User: The target is Hydrogenase-4 component A.

Target sequence: MNSFVVAAPNKCIGCRTCEVACVVAHSSENIFTSTKREIEFNPRLSVVKTAAVSAPIQCRHCEDAPCANACSEGCIVNKEGVIYINQRTCIGCKTCILACPFGAIEMAASYEGGEKKQQAGLKCDDGGKLCFKEKMVANKCDLCLGREGGPACMEVCPTDALRIVNSDVIAGAMREKRRRSVIIRDYSYL

Starting binder: QEEEEFLRRFREILEQFRESEEDEERREQLGQEFWDDYLENRHEIAPFLEQFPEEFYELIKYFFFQ

The two are predicted to dock like this:
Amino acid sequence: MNSFVVAAPNKCIGCRTCEVACVVAHSSENIFTSTKREIEFNPRLSVVKTAAVSAPIQCRHCEDAPCANACSEGCIVNKEGVIYINQRTCIGCKTCILACPFGAIEMAASYEGGEKKQQAGLKCDDGGKLCFKEKMVANKCDLCLGREGGPACMEVCPTDALRIVNSDVIAGAMREKRRRSVIIRDYSYL
Amino acid sequence: QEEEEFLRRFREILEQFRESEEDEERREQLGQEFWDDYLENRHEIAPFLEQFPEEFYELIKYFFFQ
Repeated sequence: MNSFVVAAPNKCIGCRTCEVACVVAHSSENIFTSTKREIEFNPRLSVVKTAAVSAPIQCRHCEDAPCANACSEGCIVNKEGVIYINQRTCIGCKTCILACPFGAIEMAASYEGGEKKQQAGLKCDDGGKLCFKEKMVANKCDLCLGREGGPACMEVCPTDALRIVNSDVIAGAMREKRRRSVIIRDYSYL
Repeated sequence: QEEEEFLRRFREILEQFRESEEDEERREQLGQEFWDDYLENRHEIAPFLEQFPEEFYELIKYFFFQ
């Protein structure tokens, strides 16, 4: 069973520090020393604010992933319990974005060797001058797979609103819901 | 009290960061100092962040991604 990170809405304060940490954790450039401002701000989670609450929204690493089922190129796979996008083979069709029930997938620029990749043939008209169009790929939370400290968003959260949900957490929640159902029930329909 | 001390330290780091645009090693040191200070104090400053979440976020984005 795949794990995922989710926020308790009653603990989130809307500071968006998790978004910054996410970009830092996925950046190959040192953001503190670079005079090159080539680092795009492409966080893999997004804080949503409503009138009542705030919470970051990110990939749930679905067991039967709608994004993978929609991908014609087979780019989206289960890798070590993470629903992972192989961006190298992505064609940028955007179908996975529409398939995701959480809005957890966005388009991001593709990089190689610290530079934005360009498409092989497609060009754009920039003021009458033809330039190769930048390569755009699907981008989403990957649980910071391979990161020594784990998910960066959890690490920086000032209220510990972001928590990992694994099979043990799910089993515990199910047991508690079942217990409540026995203790407090409306039997008026019987 | 702890919020005022954090703000003072943060402003000092930010100003030194702006003044060191041409000093790559100094910027790296300041950046690491900022993150270490935040991580150490993040639970203590949460009430301040709750009062000014947009201001803090925009300042960090400006500081790191401008």

Model: All structures and binding effects here are computational predictions, with no experimental measurements behind them.

User: The first step is E to L at position 50, where the binder's glutamate rests against target I13. What happens?

Model: The substitution is expected to reduce affinity, so the parent sequence stays. Leucine still touches target I13, and the contacts don't explain the loss.

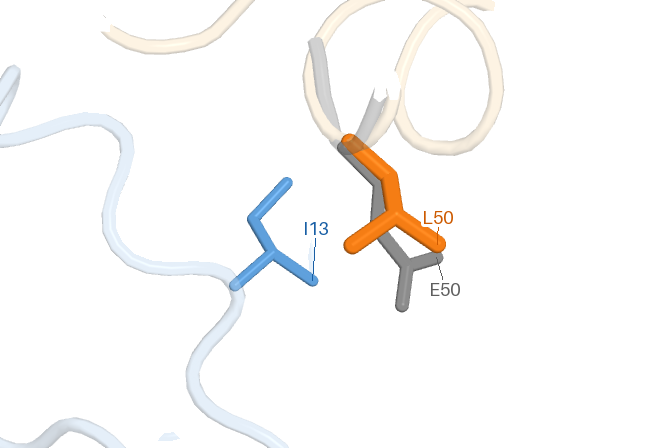
E to L at position 50 beside target I13, with the old side chain gray, the new one orange and target residues blue. Dashes in these pictures mark polar contacts in a single prediction; only those that persist from model to model count as bonds in the text.

User: Next come E to T at position 21, E to D at 28, Y to F at 38 and E to F at 50. Binder E21 has no stable contact, E28 touches target T33, and E50 touches target I13. Binder Y38 lies against target T17 and V156, hydrogen bonding to the latter's backbone.

Model: A large reduction in affinity is expected, and the set is dropped. Binder D28 adds a hydrogen bond to target N30, and binder W35 reaches target A21, but F38 lacks the hydroxyl for its backbone bond. Binder F50 still meets target I13. No single substitution can be blamed.

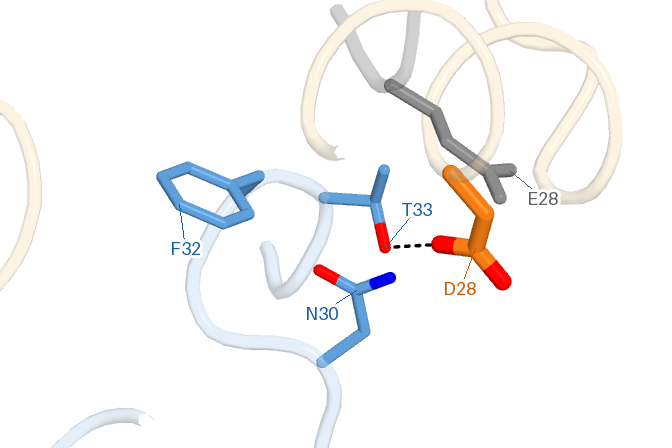
E to D at position 28, with target N30, F32 and T33.

User: What about L to T at position 49 with E to M at 50? The old residues contact target P158 and I13, respectively.

Model: This pair is expected to reduce affinity greatly and is discarded. Binder M50 keeps its contact, while T49 only grazes target I13, C15 and P158. The smaller, more polar threonine may cover the proline poorly, though a hydrophobic residue at 50 could also contribute.

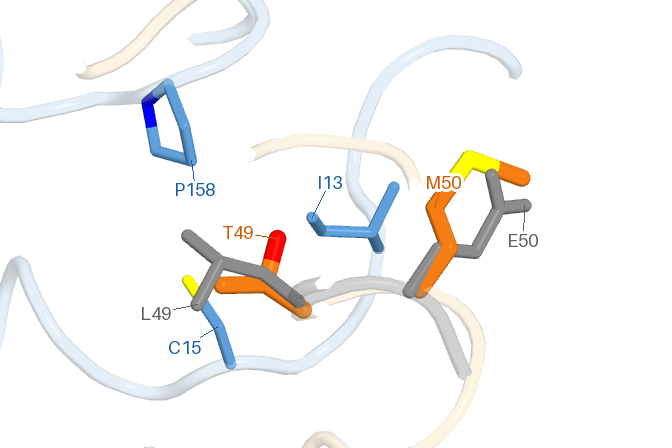
L to T at position 49 and E to M at 50, with target I13, C15 and P158.

User: Now take Y to W at position 38 and Y to H at 57. Binder Y38 sits on target T17 and V156. Binder Y57, in the third helix, lies against target R16, V20 and F41 and hydrogen bonds to E19.

Model: Together they are expected to reduce affinity, leaving the parent sequence unchanged. Binder W38 keeps the backbone bond but no longer packs against target V156. Binder H57 hydrogen bonds to target R16 but loses E19 and V20. Poorer coverage of either target valine may be the cause.

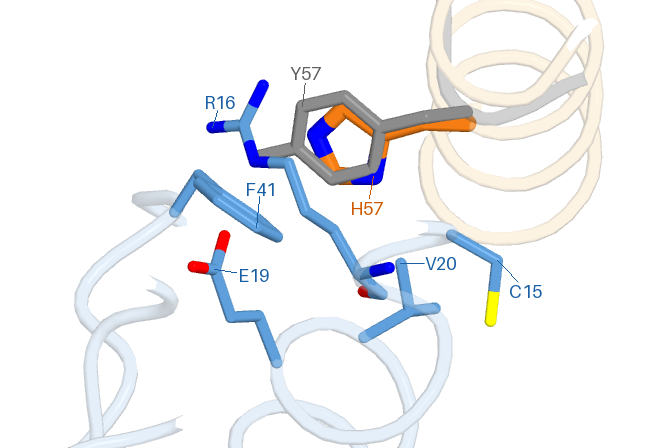
Y to H at position 57, with target C15, R16, E19, V20 and F41.

User: How do E to Q at position 28 and F to V at 63 fare? Binder E28 touches target T33, and F63 has no lasting contact.

Model: They are expected to enhance affinity, and this design becomes the parent sequence. Binder Q28 lies against target F32, which V63 also brushes. Elsewhere, binder F56 reaches target T17 and binder F64 reaches target V24. The third helix may settle more closely, but neither substitution is isolated.

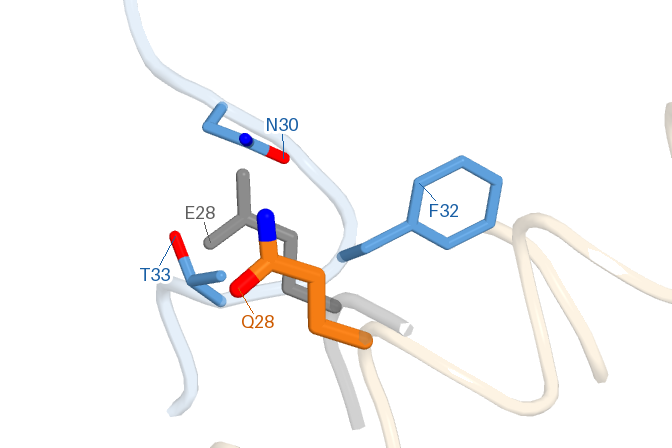
E to Q at position 28, with target N30, F32 and T33.

User: And K to Q at position 61, where the binder's lysine lies against target F41?

Model: Affinity is expected to stay about the same, so the lysine remains. Glutamine also touches target F41, suggesting that this contact needs no charge. Two salt bridges disappear at little apparent cost: binder R42 to target D160, and binder E54 to target R16.

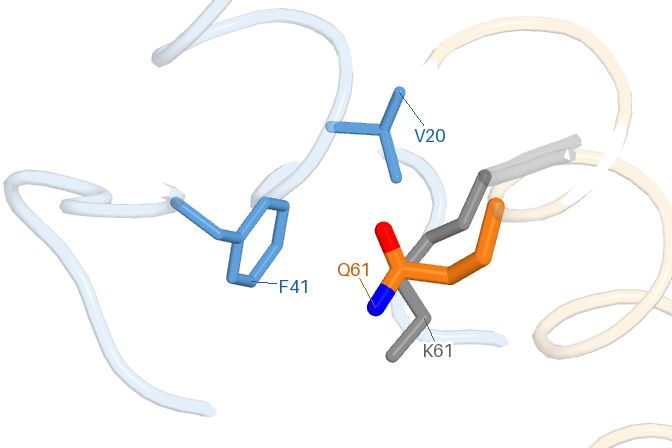
K to Q at position 61, with target V20 and F41.

User: The next step pairs Y to Q at position 57 with F to H at 64. The tyrosine contacts target R16, E19, V20 and F41, and the phenylalanine covers target V20, V24, I31 and F32.

Model: This is expected to reduce affinity sharply, and the pair is not kept. The binder cannot be placed reliably, so new contacts are unknown. Two more polar side chains probably suit this largely hydrophobic surface poorly.

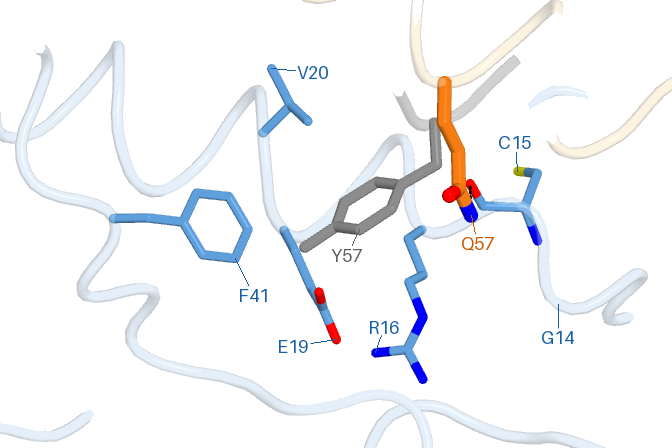
Y to Q at position 57, with target G14, C15, R16, E19, V20 and F41.

User: What of Q to E at position 28 with I to Q at 60? Binder Q28 touches target F32, and I60 touches target T17 and V20.

Model: Little change in affinity is expected, and the parent sequence stands. Binder E28 contacts target F32 and T33. Binder Q60 keeps both neighbours and hydrogen bonds to target T17, which binder F56 leaves. That bond may offset the greater polarity, or the two substitutions may cancel.

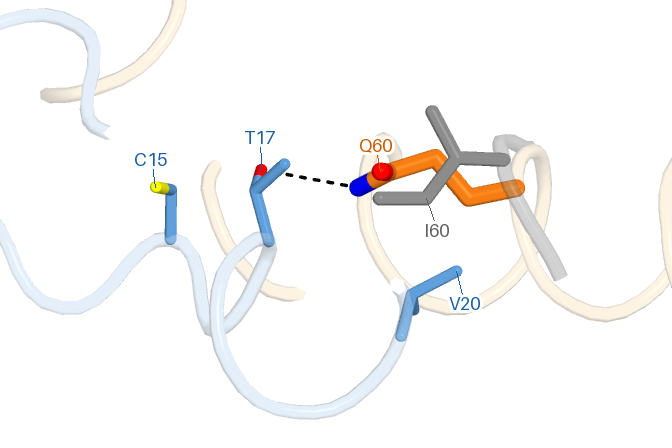
I to Q at position 60, with target C15, T17 and V20.

User: Consider Y to F at position 57. The tyrosine hydrogen bonds to target R16 and E19 and rests on R16, V20 and F41.

Model: This is expected to leave affinity essentially unchanged and is not adopted. Phenylalanine keeps all three packing partners without the hydrogen bonds, and binder E54 loses its salt bridge to target R16. The ring seems to matter more than the hydroxyl.

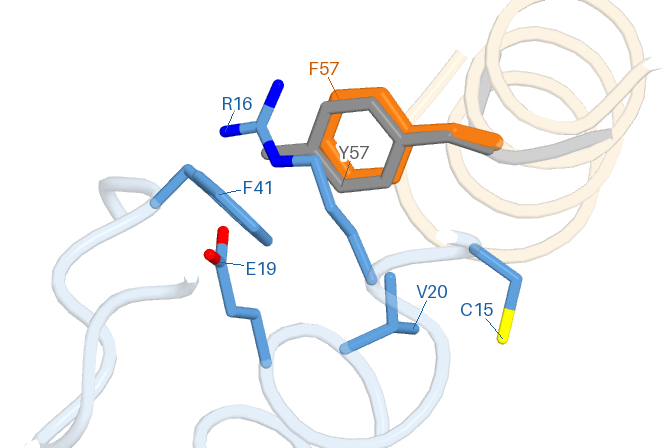
Y to F at position 57, with target C15, R16, E19, V20 and F41.

User: Now there are E to Y at position 54, F to L at 56, Y to L at 57 and F to V at 65. Binder E54 forms salt bridges with target R16 and K49, and F56 touches target T17. Binder Y57 contacts target R16, E19, V20 and F41, while F65 spans target V23, I31, I39 and F41.

Model: The combination is expected to reduce affinity greatly and is set aside. Binder Y54 and L56 hold no stable contacts, L57 touches only target C15 and R16, and V65 retains only target F41. Binder I60 leaves target T17, and binder K61 sits near the like charge of target R16. Lost hydrophobic coverage and poorer charge pairing could both contribute.

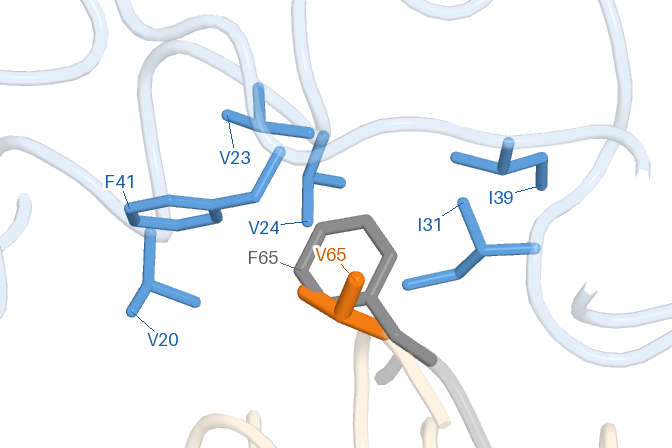
F to V at position 65, with target V20, V23, V24, I31, I39 and F41.

User: What follows from E to P at position 24, Y to F at 57, F to L at 64 and Q to N at 66? Binder E24 touches target T33, Y57 has those same partners, F64 covers target V20, V24, I31 and F32, and Q66 has no stable contact.

Model: These are expected to enhance affinity, and all four enter the parent sequence. Binder P24 has no lasting contact, and F57 keeps its packing. Binder L64 touches target F32 and makes a backbone hydrogen bond to target R37, which binder N66 grazes.

Binder Q28 gains hydrogen bonds to the backbone of target I31 and S34, and binder W35 reaches target A21. Binder F56 and I60 leave target T17, and the salt bridge from binder E54 to target R16 goes. A better fit along the target loop around F32 may explain the gain, though no one substitution can take the credit.

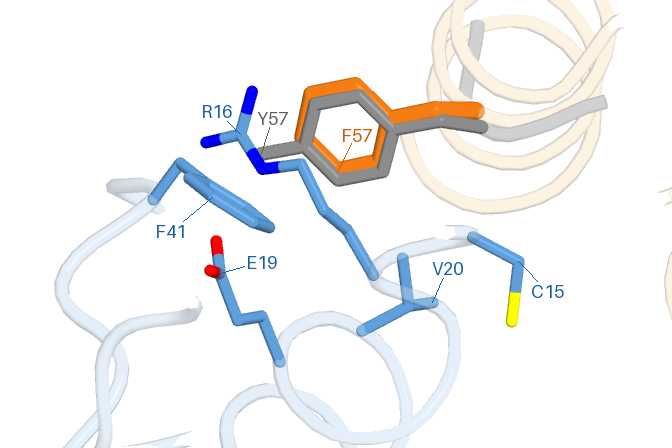
Y to F at position 57, with target C15, R16, E19, V20 and F41.

User: In this parent sequence, binder K61 still touches target F41. What does K to Q at position 61 do here?

Model: Again, affinity is expected to hold roughly level, and lysine stays. Glutamine only skims target V20 and F41, so close packing here appears to contribute little.

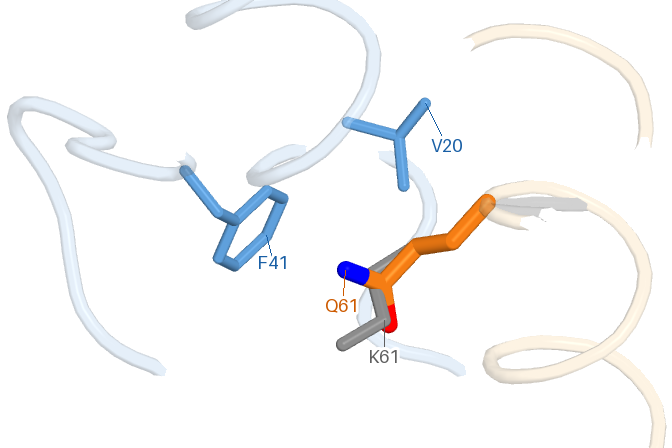
K to Q at position 61, with target V20 and F41.

User: Next are Y to F at position 38, R to E at 42, L to I at 49 and F to V at 57. Binder Y38 contacts target T17 and V156. Binder R42 hydrogen bonds to the backbone of target E155 and C157 and lies against V156 and P158. Binder L49 touches target P158, and F57 covers target R16, V20 and F41.

Model: A steep reduction in affinity is expected, so none is kept. No reliable bound arrangement emerges. Glutamate cannot donate arginine's hydrogen bonds and may be repelled by target E155 and D160. Losing the ring at 57 is another plausible cause.

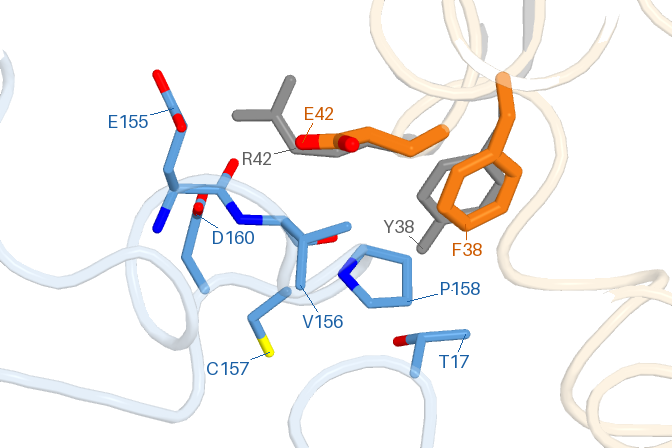
R to E at position 42 and Y to F at 38, with target T17, E155, V156, C157, P158 and D160.

User: How about Y to F at position 38 with K to Q at 61? The tyrosine packs against target T17 and V156 and bonds to the V156 backbone, while the lysine touches target F41.

Model: No appreciable change in affinity is expected, and the parent sequence is retained. Both keep their packing partners, though binder F38 loses the hydrogen bond. Since Q61 alone is neutral, the hydroxyl at 38 looks dispensable, and its removal probably doesn't explain the earlier large losses by itself.

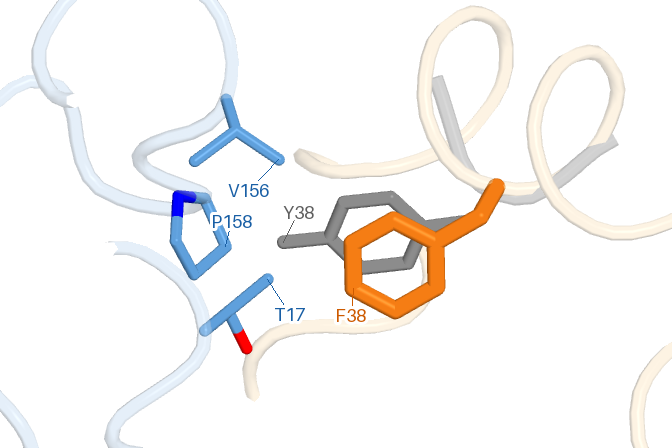
Y to F at position 38, with target T17, V156 and P158.

User: And F to V at position 48, in the binder's second helix, where phenylalanine has no stable target contact?

Model: The substitution is expected to enhance affinity and is carried forward. Valine has no stable target contact either, so contacts don't explain the gain. An effect on the binder's own helix packing is possible.

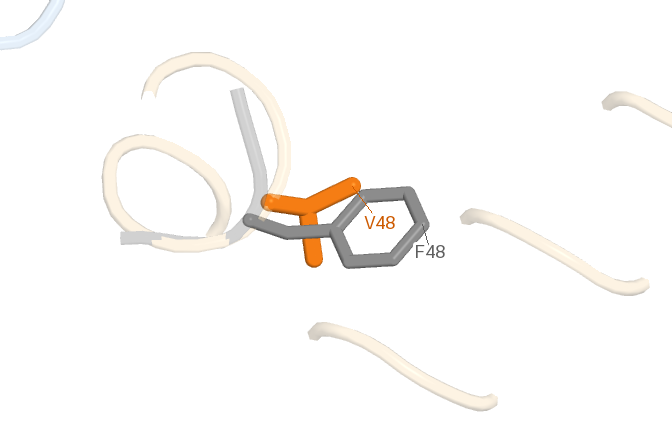
F to V at position 48, with no target residue close enough to be drawn.

User: Which design is best overall, and what does this target want?

Model: The best is this last parent sequence: QEEEEFLRRFREILEQFRESEEDPERRQQLGQEFWDDYLENRHEIAPVLEQFPEEFFELIKYVLFN

It carries P24, Q28, V48, F57, V63, L64 and N66. Its interface is modelled with confidence, and its predicted affinity is far above the starting binder's.

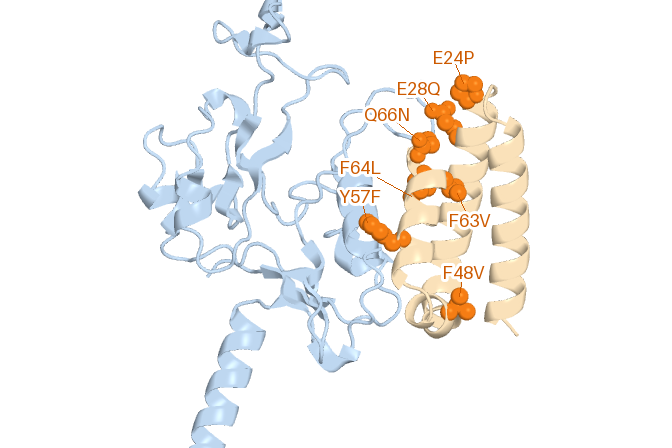
The final complex, with the target pale blue, the binder pale orange and side chains that differ from the start as orange spheres.

The predictions favor broad hydrophobic coverage around target V20, F32 and F41, supplied by binder W35, F57, L64 and F65. Positions 38 and 57 suit a six-membered aromatic ring, with the hydroxyl optional. At the target's E155 to D160 loop, the favored design keeps binder R42 and H43 as hydrogen bond partners and L49 against target P158. Binder Q28 bonds to the backbone around target F32, and binder E54 pairs with target K49.

Position 61 tolerates lysine or glutamine, and valine is favored over phenylalanine at 48. The predictions argue against replacing E50 with a hydrophobic residue. On evidence from combined substitutions only, they also disfavor an acid at 42, smaller side chains at 57 and 65, and polar ones at 49 and 64.